The starting design is an 88-residue minibinder that lays its first strand alongside a strand of the target, an EAL domain-containing protein from Klebsiella pneumoniae. The structures and binding effects described here may be plausible, but all are computed rather than measured.

Target sequence: HSQIAFSQTYRIDKENVIFGSESLYKEHKERIIMLGLLTEAIRENQFVVYYQPKYSFINSDVAGAEALIRWYHPNYGFIPPDNFIPFAEKVDLIHSITAMVITTVFSFSQQVNSISFSINLSGKDFENSTLLNHIDKMAELYEVNPCRIIFEITESV

Starting design: MPYWNITLRVGDDAFPLSLFRVRDARGRIRYKIVLPSSLGIDPEELARLIDDDDDEVEDNGDYTVVVSSSLGRALRAIRRAARRRRRR

The two are predicted to dock like this:
Amino acid sequence: HSQIAFSQTYRIDKENVIFGSESLYKEHKERIIMLGLLTEAIRENQFVVYYQPKYSFINSDVAGAEALIRWYHPNYGFIPPDNFIPFAEKVDLIHSITAMVITTVFSFSQQVNSISFSINLSGKDFENSTLLNHIDKMAELYEVNPCRIIFEITESV
Amino acid sequence: MPYWNITLRVGDDAFPLSLFRVRDARGRIRYKIVLPSSLGIDPEELARLIDDDDDEVEDNGDYTVVVSSSLGRALRAIRRAARRRRRR
């Protein structure tokens, strides 16, 4: 805190560099808070998985479901994924979240036998061999037919 | 050996791929990603984008297969090749 405040004070004497100093302090403070909240959320199981149905156009039945991560903080309530996923990727906590989603979906797939499930993965998730081993391990444990699972990978620019 | 369905999204395009995790003759894990030729990804461009000695690109007319010890590296190459197709 003091280093940041001291740096901002020094920059106040310089034109246009000061323009971003208050914003930089706020962003740094927000990162520290978010890191603490995210670390606690993983430890305290604050994440849940919601399922958004996908309907077959031809037969009007549910053909599949997209698994969507949701964070419900006990004090702050719902925290939108756009507010924490990019940060989780940056600090390498995304893999813990993804592993929980995979386990939850694979377990849930035993209860709903007729549909497929789409799971969103970060590009960084595929750089983690531990996660790939986890996928195979959970598929064996829950006897998941791979044809029922679709891993969705979006381009991160 | 089971395979996984992967949808690689590049902009507004979706590229359905098949991922196989196999063991080579030495017992090492290799990732095979199978691309139908109908996706329009040029196998020669994909081969140029692969820059690791352990990676291979095979083409049999119906399918292109990327083989790699790293799934992330293979997917990055496929994404780059897909982007170049989309721009043309």

Residues numbered above 100 are the target's, and the rest are the binder's. N5, T7 and R9 make backbone hydrogen bonds along the target strand, to F151, I153 and E155. At one end of this pairing, W4 sits among F106, I135, A139, P146, I149 and F151 and hydrogen-bonds to D136. The binder's second and third strands bring R21 and Y31 to the target helix carrying L132, N133 and D136. Its second helix sets L71 and L75 against L132 and F126, and offers arginines to E127 and E155.

The first mutant is P2A+L8P. P2 only grazes P146, while L8 rests against I153 from within the pairing strand. Predicted binding goes down relative to the starting design. A2 holds no steady contact and P8 hardly reaches I153. Proline lacks an amide hydrogen and fits poorly in a strand, so I suspect it most, despite some new hydrogen bonds from N5 and R79.

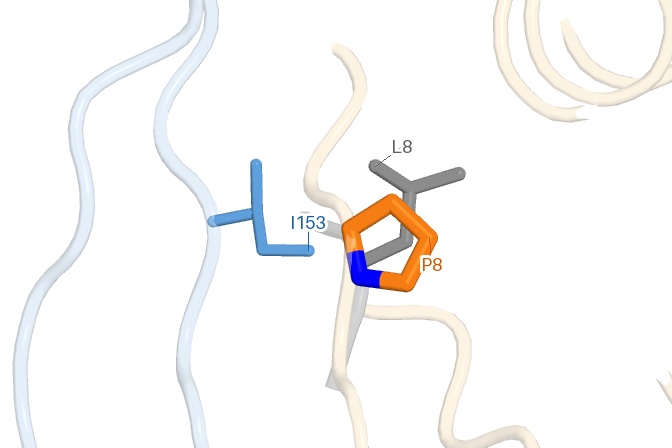
L8P beside the target's I153, with the old side chain gray, the new one orange and the target's residues blue. These views use one predicted model apiece and draw its polar contacts as dashes; the discussion ignores those that don't recur across predictions.

R21N+Y31L alters the residues facing the target helix, where R21 hydrogen-bonds to N133 and forms a salt bridge with D136, and Y31 leans on L132. With these introduced, the modelled complex is weaker. L31 still meets L132, but N21 keeps only a hydrogen bond to D136. The short, neutral amide probably cannot replace arginine's reach and charge.

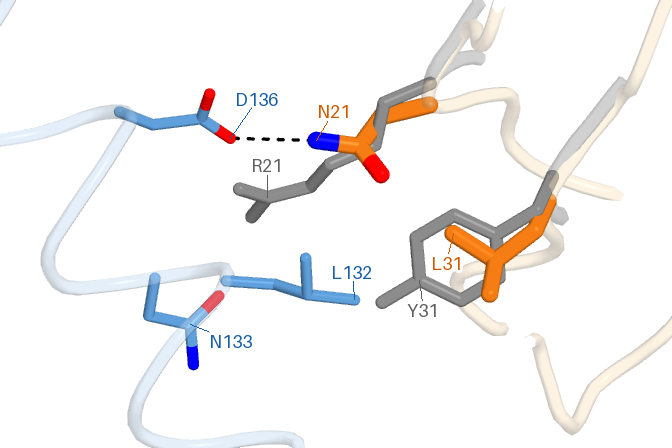
R21N and Y31L with the target's L132, N133 and D136.

In I6T+R79K, the original I6 contacts I153 and R79 lies along E155. In terms of predicted binding, this is a large step backward. T6 still touches I153 and K79 even gains a salt bridge with E155, though N5 leaves I150. The contacts do not explain so large a loss; a hydroxyl at position 6 may be uncomfortable in hydrophobic surroundings.

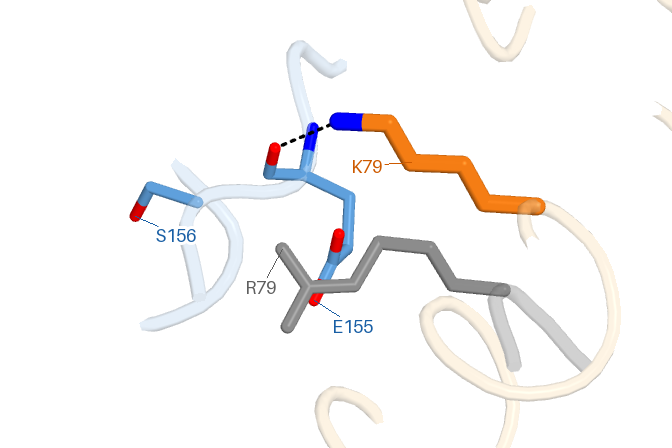
R79K near the target's E155 and S156.

N5V+T7F changes two residues that pair with the target backbone, and whose side chains touch I150 and E152 respectively. This mutant is predicted to be a much weaker binder than the working design, which is still the original. The backbone bonds survive, V5 loses I150, and F7 covers both I150 and E152. Little here accounts for the drop, and I cannot assign it to either substitution.

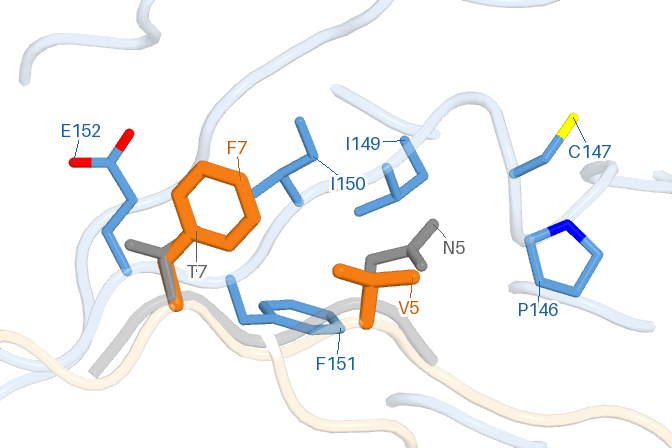
T7F and N5V along the target's I149 to E152, with P146 and C147 nearby.

R21E+Y31E puts acids in place of the arginine that engages N133 and D136 and the tyrosine on L132. The computed affinity falls. E21 now brings a negative charge close to D136, and E31 makes no lasting contact. Charge repulsion and the loss of hydrophobic cover for L132 are both likely contributors.

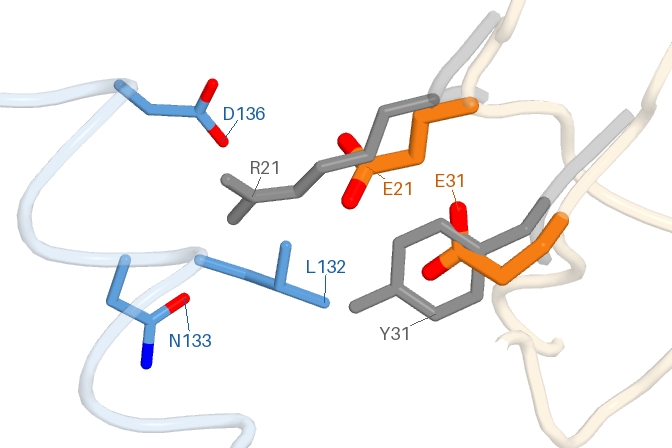
R21E and Y31E facing the target's L132, N133 and D136.

Next is I6R+G72S, replacing the isoleucine on I153 and a helix glycine that just brushes F126 and E127. Predicted binding drops sharply. The mutant cannot be placed on the target with confidence, so there are no new contacts to interpret. My guess is that a long, charged side chain is hard to accommodate beside I153.

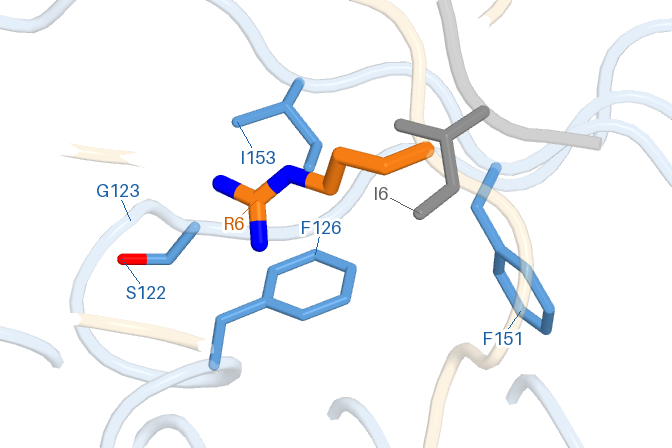
I6R, laid onto the earlier design's pose, among the target's S122, G123, F126, F151 and I153.

Y3L+R21L swaps a loop tyrosine that skims P146 and C147, together with the arginine bridging to D136. The modelled complex comes out much weaker. L3 remains marginal, L21 scarcely meets D136, and W4 also loses its hydrogen bond to that aspartate. Every replacement of R21 has come with a partner, but their shared loss of the salt bridge suggests that D136 wants a positive neighbor.

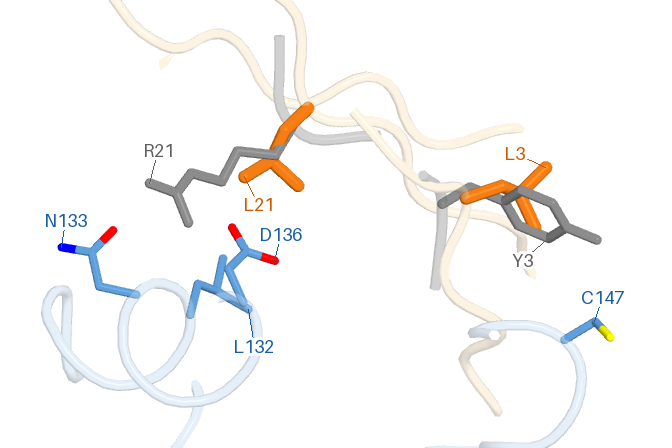
R21L and Y3L with the target's L132, N133, D136 and C147.

In R9D+L71M, R9 starts with a salt bridge to E152, a contact with T154 and backbone bonds to I153 and E155, while L71 sits on L132. For predicted binding, the pair is neither a gain nor a loss. D9 gives up the salt bridge and the bond to E155, and M71 reaches F126 as well as L132. Either the salt bridge is worth little or the added hydrophobic contact offsets it.

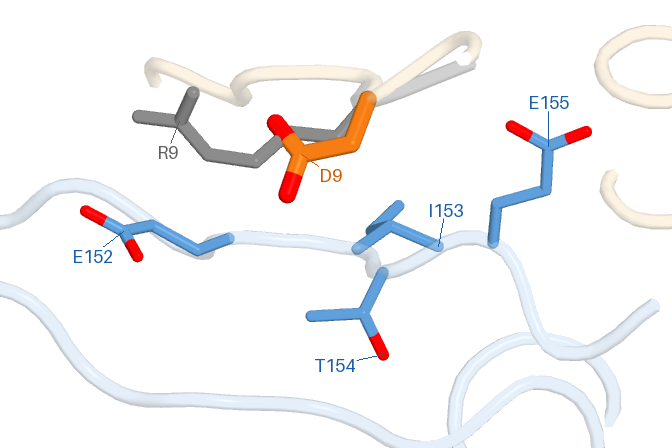
R9D beside the target's E152, I153, T154 and E155.

P2R+T7I replaces the proline at the fringe of P146 and the strand threonine that touches E152. This mutant is predicted to bind more strongly, and it becomes the working design. R2 has no steady partner in this model. I7 keeps the backbone bonds and the E152 contact and adds I150. A branched, strand-favoring hydrophobe plausibly suits that spot, although the two substitutions are not tested separately.

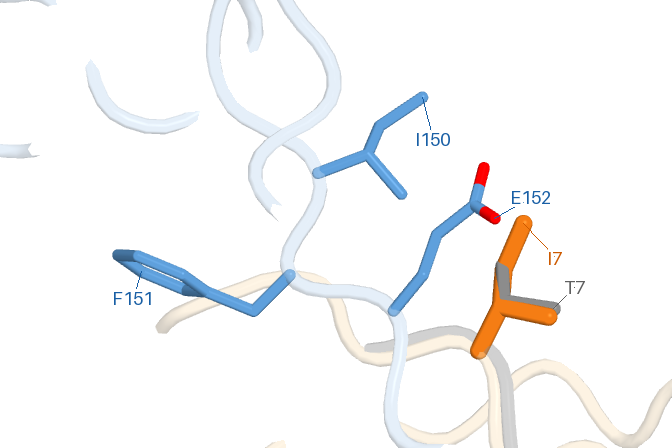
T7I against the target's I150, F151 and E152.

On that background, I6V+L19I trims the residue on I153 and changes a second-strand leucine with no regular target contact. The predicted affinity stays about where it was. V6 touches both F126 and I153, and I19 remains out of contact. W4 trades F106, A139 and P146 for L132, while M1 picks up F106 and D136. A smaller hydrophobe seems acceptable at position 6, but the pair is not kept.

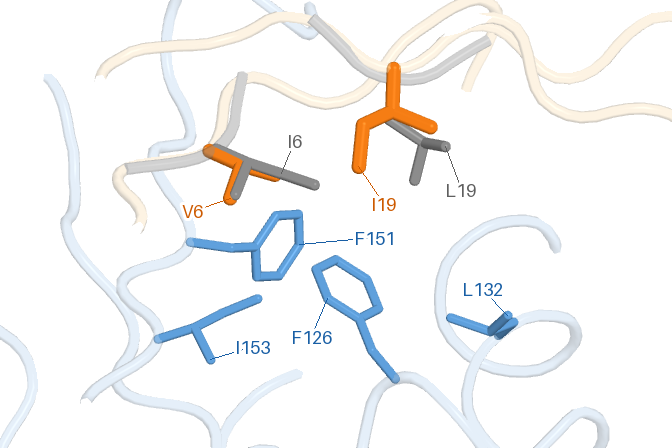
I6V and L19I near the target's F126, L132, F151 and I153.

I7Y+G72Y installs tyrosines in place of the isoleucine over I150 and E152 and the glycine close to F126 and E127. Computed binding is flat against the working design. Y7 reproduces the isoleucine's contacts, so position 7 can hold an aromatic ring. Y72 reaches G123, E127 and V157, but L75 leaves F126 and the salt bridge from R76 to E127 goes. These gains and losses may cancel.

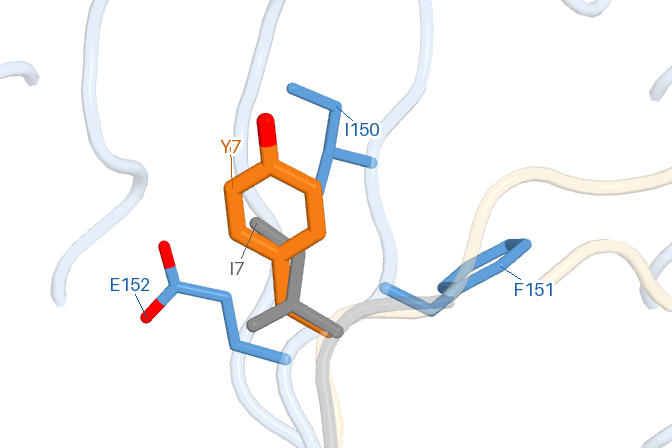
I7Y against the target's I150, F151 and E152.

I41L+L75F combines a loop residue that makes no steady target contact with the helix leucine lying on F126. With these in place the predicted complex is tighter, and both are carried forward. L41 stays off the target, whereas F75 reaches I153. V10 and R21 add contacts with E155 and L132, and R9 bonds to the E155 backbone, though a few side-chain contacts along the strand lapse. The larger ring probably fills the space between F126 and I153 better, but an indirect effect of L41 remains possible.

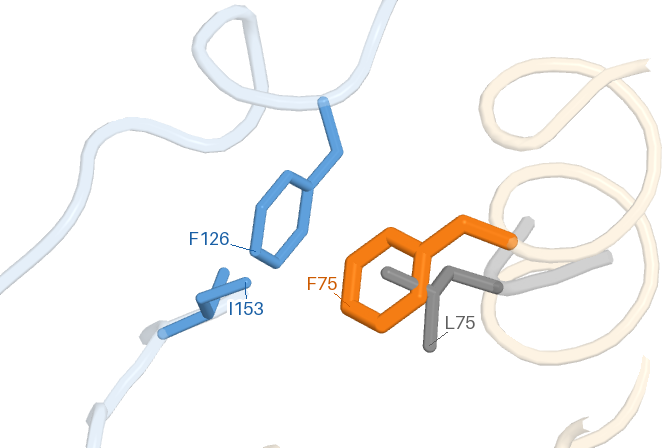
L75F between the target's F126 and I153.

In the new working design, I6 lies against F126 and I7 against I150, and I6Y+I7S changes both. The result is no real gain or loss in predicted binding. Y6 spreads over L121, F126, F151 and I153, while S7 keeps the backbone bonds and loses I150. R9 also loses its salt bridge. Position 6 evidently has room for a ring, whose extra contacts may make up for those lost.

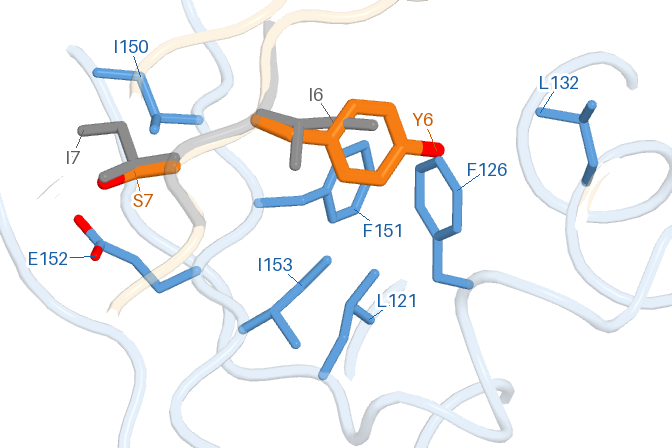
I6Y and I7S with the target's L121, F126, L132 and I150 to I153.

V10H+G72H replaces a valine that now touches E155 and V157 and a glycine whose backbone now hydrogen-bonds to F126. Set against the working design, this mutant is a weaker binder in the prediction. H10 has no stable contact, H72 only skirts F126 and E127, and both L19 and R21 come off L132. Since tyrosine was tolerated at position 72 on an earlier background, bulk alone is a doubtful explanation, and losing the valine may matter.

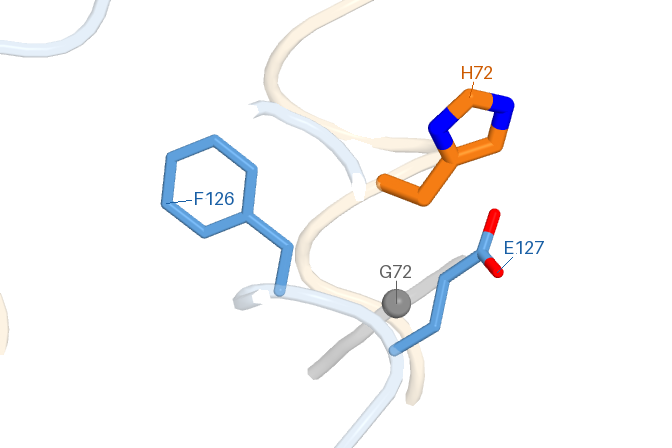
G72H next to the target's F126 and E127.

In N5E+R86A, N5 now contributes only its backbone bond to F151, and R86, near the end of the second helix, is just within reach of V157. The predicted affinity rises, and this becomes the working design. E5 keeps the same bond, while A86 and its neighbor R87 both settle against V157 and Y3 leaves P146. The small alanine may let the helix approach V157 more closely; the contacts show no clear role for the glutamate.

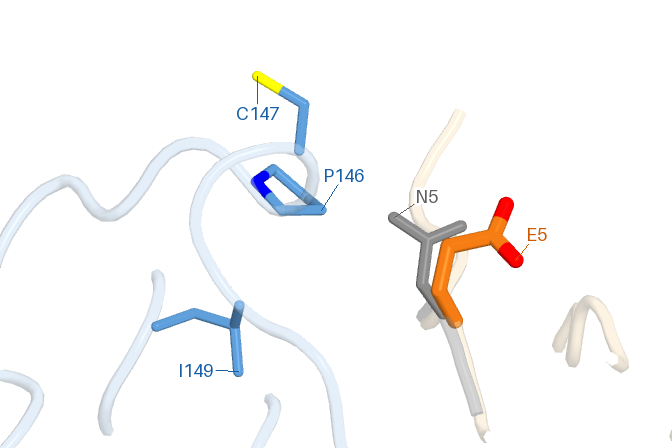
N5E near the target's P146, C147 and I149.

L19E+Y31F changes L19, which in this design covers F126 and L132, and Y31, which also rests on L132. Predicted binding goes far down. Neither new residue holds a contact, R2 and W4 lose their hydrogen bonds to D136, and R9 loses its backbone bond to E155. Isoleucine was tolerated at position 19 earlier, so a charge beside this hydrophobic patch is the likelier cause, though the missing tyrosine hydroxyl may contribute.

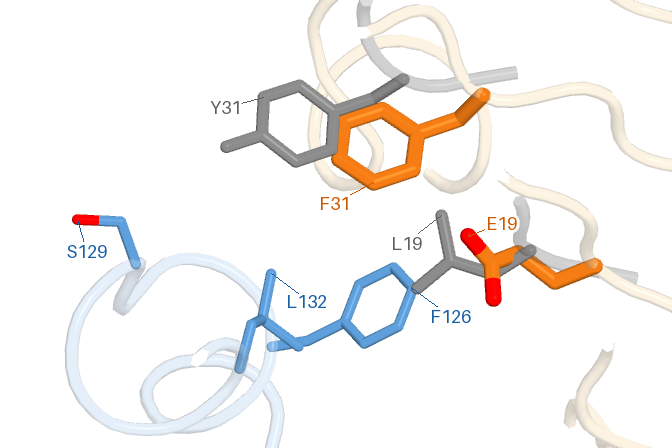
L19E and Y31F with the target's F126, S129 and L132.

R2L+G11L replaces an arginine that now hydrogen-bonds to the D136 backbone and a loop glycine lying lightly against E155 and V157. When these are introduced, the modelled complex is much weaker. L2 finds no partner. L11 does touch V157, but V10 loses it, and L19 and R21 both leave L132. The loop may need glycine's flexibility, and the lost hydrogen bond from R2 could add to the cost.

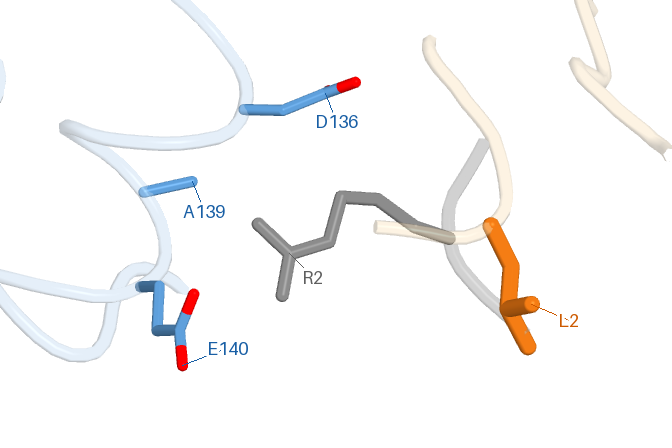
R2L near the target's D136, A139 and E140.

The best design overall therefore carries P2R+N5E+T7I+I41L+L75F+R86A. It is predicted to bind far better than the starting design, and its interface is modelled with confidence.

Final design: MRYWEIILRVGDDAFPLSLFRVRDARGRIRYKIVLPSSLGLDPEELARLIDDDDDEVEDNGDYTVVVSSSLGRAFRAIRRAARRRARR

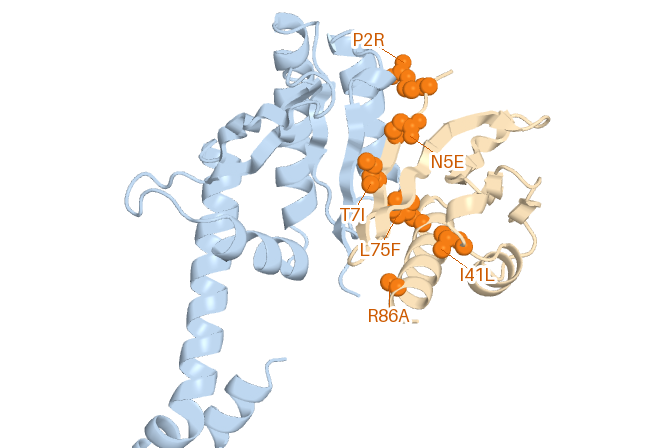
The final complex, with the target pale blue, the binder pale orange and the side chains that differ from the start as orange spheres.

For this target, the predictions favor an unbroken strand whose positions 5, 7 and 9 pair with the backbone of F151, I153 and E155. W4 fills the hydrophobic pocket at one end, though it was never substituted. Position 7 does well with isoleucine over I150, and position 6 accepts isoleucine, valine or tyrosine. The patch formed by F126, L132 and I153 is best covered by hydrophobic side chains, here L8, L19, Y31, L71 and F75. Arginine at position 21 suits N133 and D136, with R2 nearby, and R79 and R83 complement E155, while the salt bridge from R9 looks more negotiable. Around V157, the favored arrangement is valine at 10, glycine at 11 and alanine at 86.

The predictions disfavor proline in the pairing strand, threonine or arginine at position 6, acids against the hydrophobic patch, loss of the positive charge at 21 and a bulky residue at 11. Because every mutant changes two positions, each of these preferences is an inference, and the one at position 21 has the most consistent support.